The binder covers a surface of the addiction module toxin RelE formed by two helical stretches and a neighbouring strand. Isoleucines, valines and a tyrosine make part of this surface nonpolar, and several lysines lie among them.

The target sequence: MAFDYDLTDKLKFKIKKLVKKDKKKVEVINRKIKEIVQTEYNAIDSRYKNLRHEMSDRKRVHIDGPFVITFRVDKDKNFILFLDYDHHDRIYK

The starting design, a helical minibinder of 66 residues: QYETYVKFLVLVGHNLIEELRKRGKDVPEAVREWNAFLERLRKGGATEESLREVKRIVDDLFEMLQ

Every structure and every change in binding described here is a computational prediction, not an experimental observation.

The binder's first helix makes most of the contacts, running from target Tyr5 and Gln38 at one end of the site to target Lys20 at the other. Its third helix adds Phe62 against target Val19 and Lys23, and a salt bridge from Asp59 to that lysine. Each mutant is made from, and compared with, the working design, meaning the best design so far.

The first mutant changes binder Thr4 to Ala. The threonine rests against target Tyr5 and Val37 and has a backbone hydrogen bond to the tyrosine. In silico, the mutant performs about as well as the working design, and it is not kept. Alanine loses Val37 but preserves both interactions with target Tyr5, which suggests that the rest of the threonine side chain adds little.

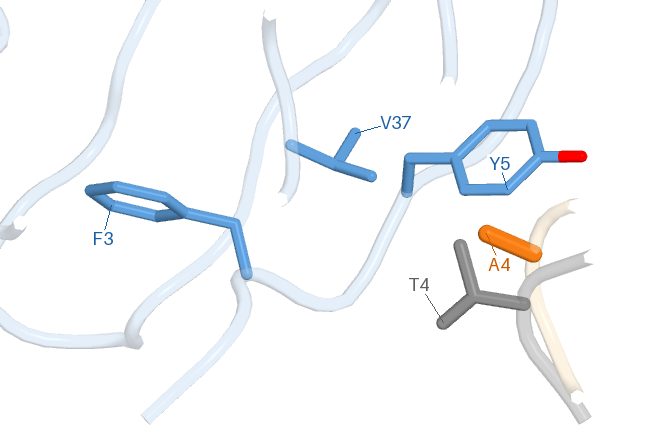
Binder Thr4 to Ala near target Phe3, Tyr5 and Val37, with the old side chain gray, the new one orange and target residues blue. The close-ups each come from a single predicted structure, whose polar contacts are dashed; a bond that most other predictions lack is treated as absent in the text.

The next mutant combines binder Asn15 to Lys with Glu18 to Tyr. Asn15 lies against target Lys16 and Val19, and Glu18 forms a salt bridge with that same lysine. The pair underperforms by a wide margin in silico, and no reliable bound structure emerges. Adding a positive charge beside target Lys16 while removing its acidic partner is plausibly unfavorable, though the two effects cannot be separated.

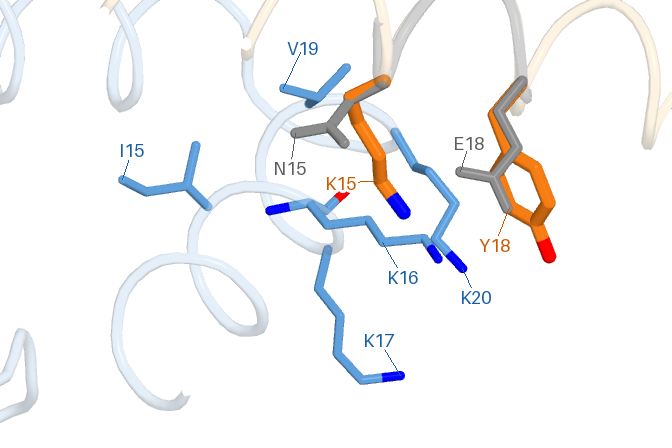
Binder Asn15 to Lys and Glu18 to Tyr, overlaid on the working design's pose near target Lys16, Val19 and Lys20.

Binder Glu3 to Lys reverses the charge of a residue that has no lasting contact with the target. Predicted performance is essentially unchanged, and Glu3 stays. The lysine finds no stable partner either, probably explaining the indifference.

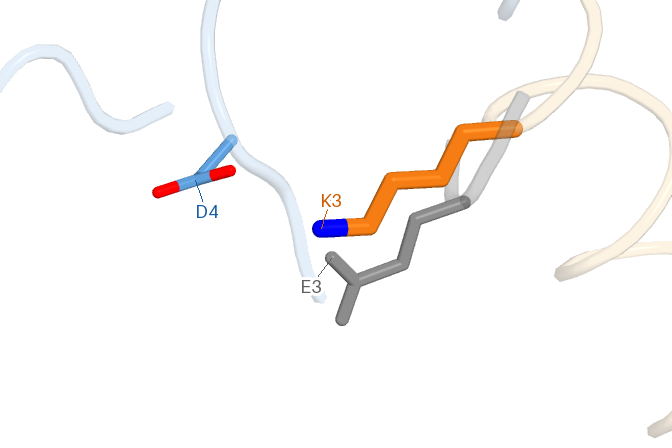
Binder Glu3 to Lys, shown with target Asp4.

Binder Phe8 to Ser comes together with Glu18 to Ile. Phe8 sits among target Ile15, Val26, Ile29, Asn30 and Ile33, with a backbone hydrogen bond to target Tyr5, while Glu18 pairs with target Lys16. This mutant falls far below the working design in silico and cannot be placed on the target with confidence. Serine is too small and polar to fill the space of a phenyl ring, and isoleucine cannot form a salt bridge, so either loss could be responsible.

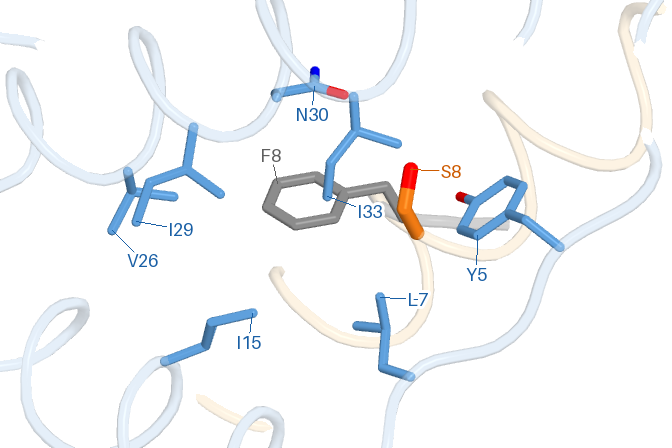
Binder Phe8 to Ser, overlaid on the working design's pose among target Ile15, Val26, Ile29, Asn30 and Ile33.

Another mutant changes binder Phe8 to Gln, in that same hollow, and Leu11 to Met, where leucine touches target Lys12 and Ile15. It underperforms severely in silico, leaving the bound arrangement uncertain. Glutamine is longer than serine but still polar. Both results fit a need for a large hydrophobic residue at position 8, although neither tests it alone.

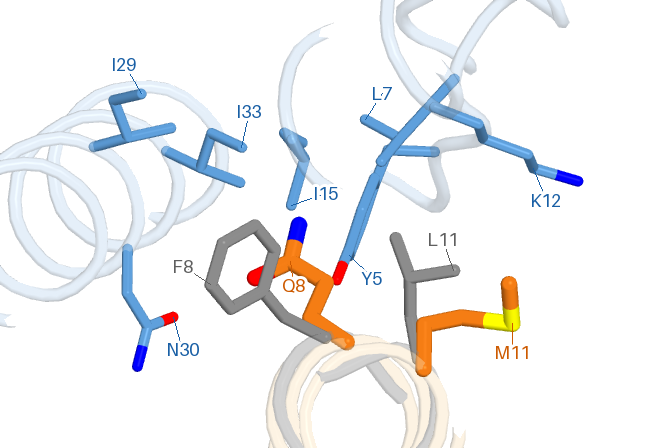
Binder Phe8 to Gln and Leu11 to Met, overlaid on the working design's pose near target Lys12, Ile15, Ile29 and Ile33.

Binder Glu18 to Trp and Arg23 to Gln alter two polar contacts: the salt bridge to target Lys16 and the arginine's hydrogen bond to the backbone of target Lys20. The computed result is a large drop, with no dependable pose. Every mutant lacking Glu18 has fared badly, which suggests that its charge matters, but each also carries a second replacement.

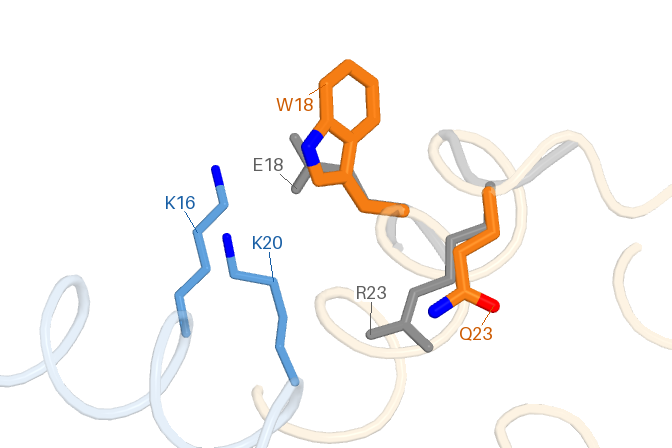
Binder Glu18 to Trp and Arg23 to Gln, overlaid on the working design's pose beside target Lys16 and Lys20.

Binder Lys7 to Asp acts at the target's strand, where the lysine lies along target Tyr5 and hydrogen bonds to its backbone. On its own, this replacement greatly underperforms in silico, and the complex is no longer well defined. Aspartate is short and cannot ordinarily donate a side-chain hydrogen bond, so it probably reproduces neither interaction. Its charge may also sit poorly near target Asp6.

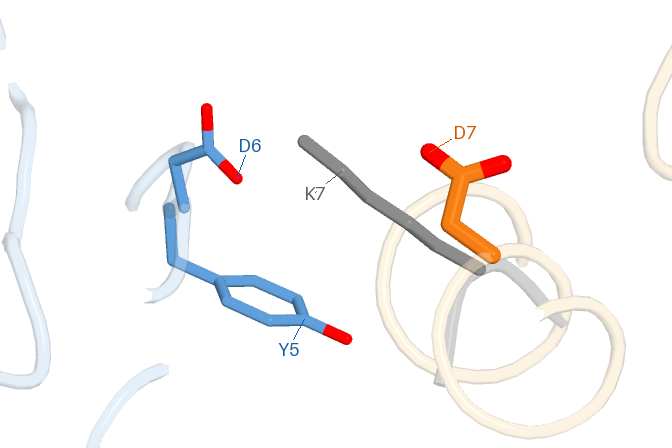
Binder Lys7 to Asp, overlaid on the working design's pose beside target Tyr5 and Asp6.

Next, binder Tyr5 to Leu is paired with Asn15 to Phe. The binder's tyrosine leans on target Lys34 and Gln38 and hydrogen bonds to the latter, while Asn15 meets target Lys16 and Val19. The working design far outperforms this mutant in silico. With no trustworthy structure to inspect, the cause is open, but leucine may be a poor match for the polar surroundings of position 5.

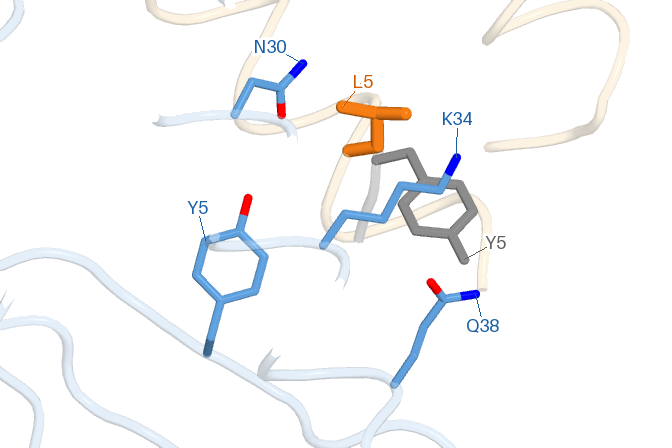
Binder Tyr5 to Leu, overlaid on the working design's pose near target Asn30, Lys34 and Gln38.

Binder Val12 to Trp enlarges a side chain that touches target Val26. Predicted performance falls steeply, and the binder has no clear placement. The likely reason is crowding: where two helices approach closely, a space that holds valine may not admit an indole ring.

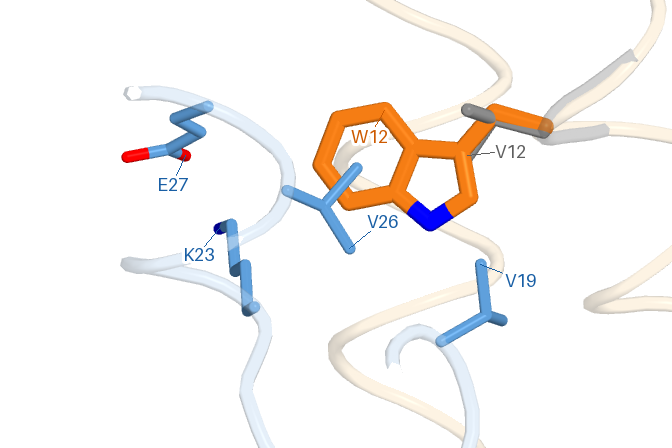
Binder Val12 to Trp, overlaid on the working design's pose near target Val19, Lys23, Val26 and Glu27.

Binder Tyr5 to Leu returns, now with Asn15 to Lys, again altering the residues that face target Lys34 and Gln38 and target Lys16 and Val19, respectively. The mutant underperforms heavily in silico and yields no convincing complex. Each replacement has already appeared in a poor pair, so either or both may be at fault.

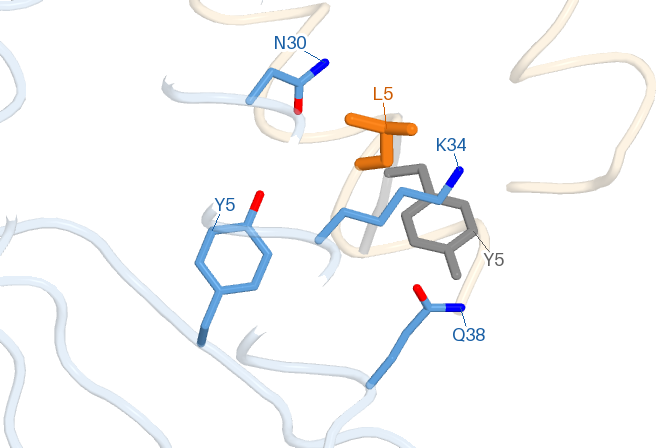
Binder Tyr5 to Leu, overlaid on the working design's pose with target Tyr5, Asn30, Lys34 and Gln38.

Binder Tyr5 to His is combined with Leu16 to Arg. The tyrosine contacts target Lys34 and Gln38, and the leucine covers target Val19. In silico the pair does far worse, with no settled binding mode, so the starting sequence remains the working design. Arginine would bring positive charge to a nonpolar spot flanked by target lysines, a plausible penalty, though the histidine may contribute too.

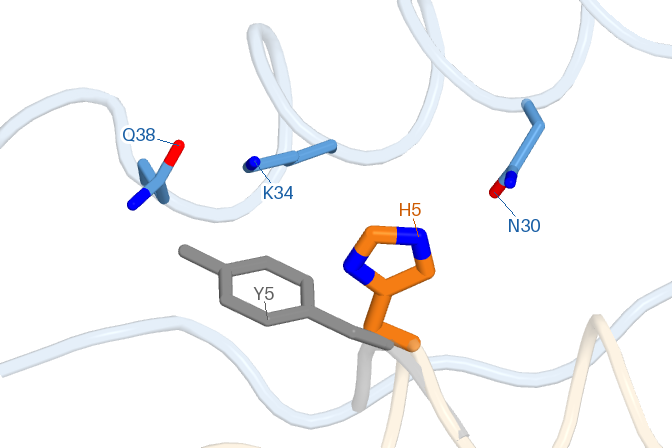
Binder Tyr5 to His, overlaid on the working design's pose near target Asn30, Lys34 and Gln38.

Binder Thr4 to Ala now accompanies Asn15 to Leu. The threonine touches target Tyr5 and Val37, and the asparagine target Lys16 and Val19. This mutant outperforms the working design in silico, and both replacements are carried forward. Ala4 keeps its interactions with target Tyr5, while Leu15 retains the asparagine's neighbours and also reaches target Ile15. Elsewhere, binder Leu11 loses its contact with that isoleucine, and binder Lys22 comes near the like charge of target Lys20. Since Thr4 to Ala alone is neutral, the gain probably comes from leucine, which suits this nonpolar patch better than an amide does.

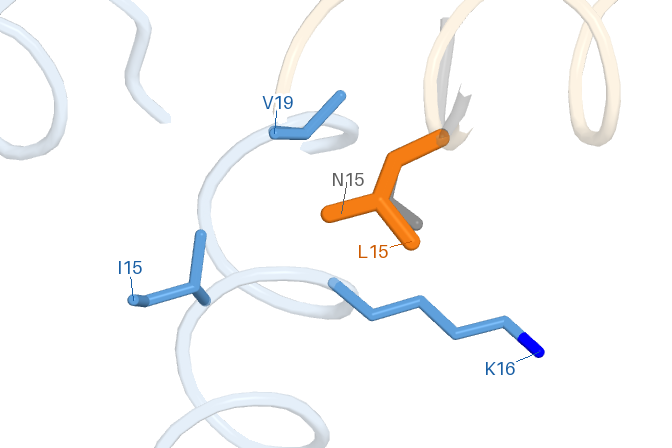
Binder Asn15 to Leu beside target Ile15, Lys16 and Val19.

On the binder's third helix, Phe62 to Tyr is joined by Leu65 to Arg. Phe62 rests on target Val19 and Lys23, while Leu65 only grazes target Val19 and Lys20. The mutant underperforms in silico and is set aside. Tyr62 keeps the ring's contacts, Arg65 lies against target Lys20 and hydrogen bonds to its backbone, and binder Glu19 gains a salt bridge to that lysine. These contacts do not explain the decline, a reminder that added interactions need not improve a design.

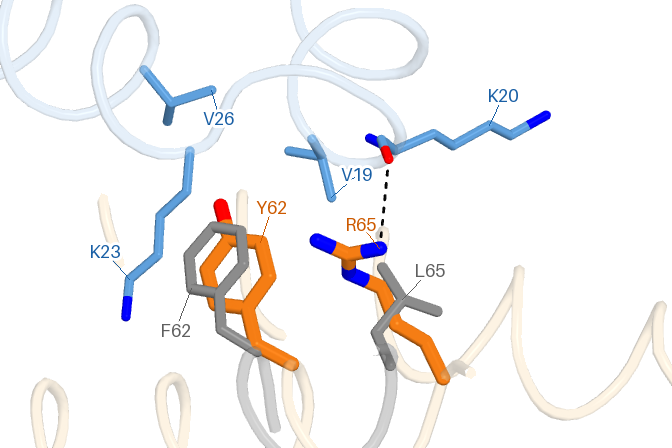
Binder Phe62 to Tyr and Leu65 to Arg near target Val19, Lys20, Lys23 and Val26.

Binder Phe62 to Tyr is next paired with Leu15 to Phe. The old ring at position 62 contacts target Val19 and Lys23, and the leucine contacts target Ile15, Lys16 and Val19. In silico, this combination outperforms the working design and takes its place. Tyr62 has the same partners as before, whereas Phe15 extends the leucine's coverage to target Lys12. The broader ring may help by lying against the hydrocarbon stems of the lysines, but neither replacement is isolated. The result also casts suspicion on Tyr5 to Leu in the earlier mutant containing Phe15.

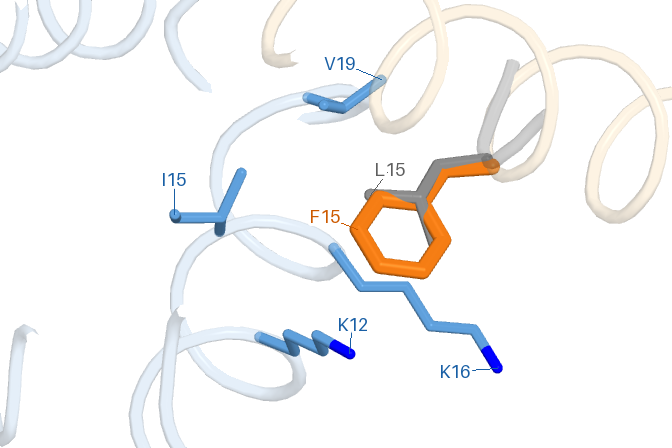
Binder Leu15 to Phe among target Lys12, Ile15, Lys16 and Val19.

Binder Arg23 to Glu reverses a charge that, in the current working design, only brushes target Lys20. The two designs come out about level in silico, so Arg23 remains. Glutamate does form a salt bridge with the lysine, but at the rim of an interface such a pair may gain little over contact with water.

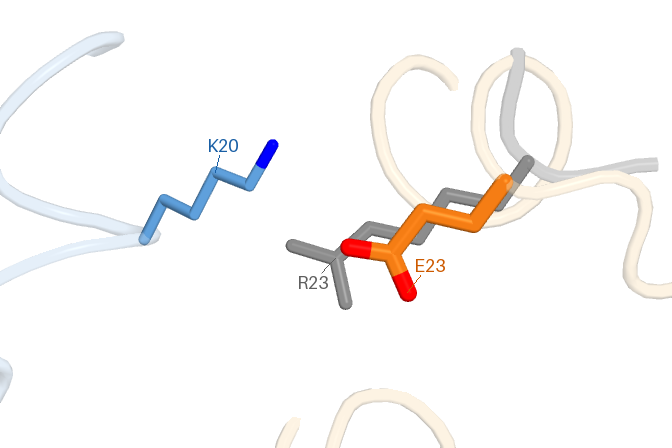
Binder Arg23 to Glu beside target Lys20.

Binder Tyr5 to Glu replaces a ring that now lies against target Asn30 and Lys34. The mutant outperforms by a large margin in silico and becomes the working design. Glu5 forms a salt bridge with target Lys34, and as the only replacement it earns the credit. Charge pairing is the likely reason, and it fits the earlier mutants at this position, since neither leucine nor histidine supplies a negative charge.

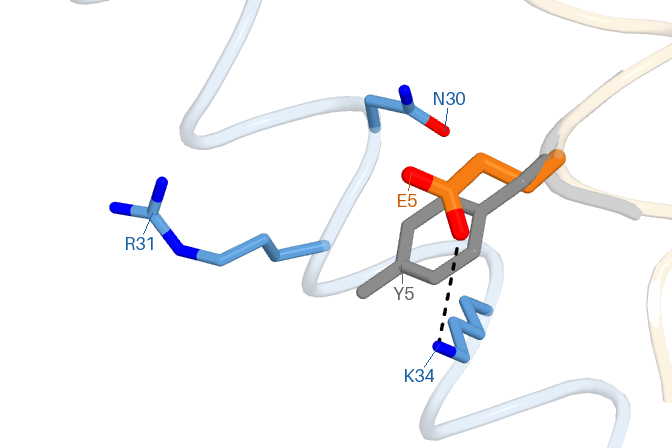
Binder Tyr5 to Glu near target Asn30, Arg31 and Lys34.

Binder Lys22 to Tyr changes a residue whose positive charge sits close to target Lys20. Computed performance hardly moves, and the replacement is not kept. Tyrosine removes the like-charge pairing but makes no persistent contact, which suggests that repulsion between these flexible lysines costs little.

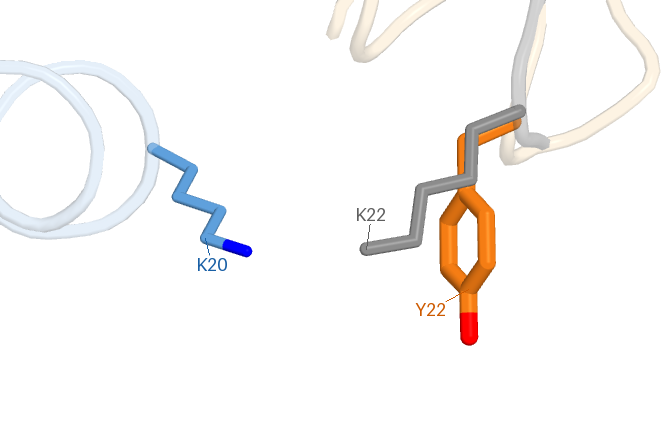
Binder Lys22 to Tyr beside target Lys20.

The best design overall carries Thr4 to Ala, Tyr5 to Glu, Asn15 to Phe and Phe62 to Tyr. It far outperforms the start in silico, and its interface is predicted with confidence.

Its sequence: QYEAEVKFLVLVGHFLIEELRKRGKDVPEAVREWNAFLERLRKGGATEESLREVKRIVDDLYEMLQ

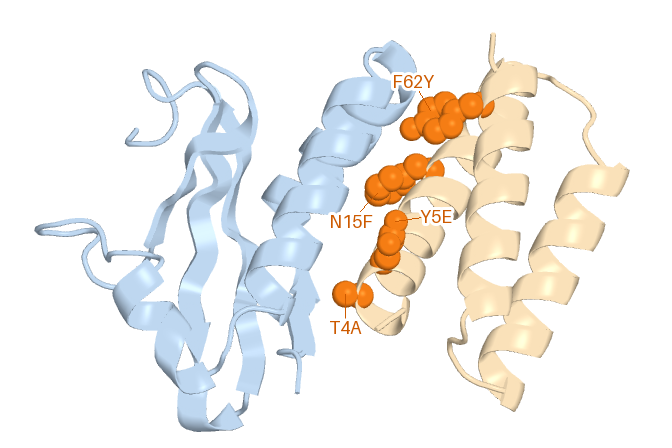
The whole final complex, with the target pale blue, the binder pale orange and the side chains that differ from the start as orange spheres.

Against RelE, the predictions favor a helix with a hydrophobic middle and acidic residues on either side. The middle is carried by binder Phe8, among target Ile15, Val26, Ile29 and Ile33, and by a large nonpolar residue at binder position 15, over target Ile15, Lys16 and Val19. Binder Leu11, a compact Val12, Leu16 and an aromatic ring at position 62 complete the packing, while binder Lys7 holds the strand at target Tyr5. The best-supported acid is binder Glu5, facing target Lys34. Binder Glu18, facing target Lys16, also appears worth keeping, and the bridge from binder Asp59 to target Lys23 persists but is untested.

The predictions disfavor aspartate at binder position 7 and tryptophan at 12. Less directly, through paired replacements, they argue against polar residues at 8, leucine at 5 and positive charge at 15 or 16. The replacements tried alone at binder positions 3, 4, 22 and 23 make little difference to predicted binding.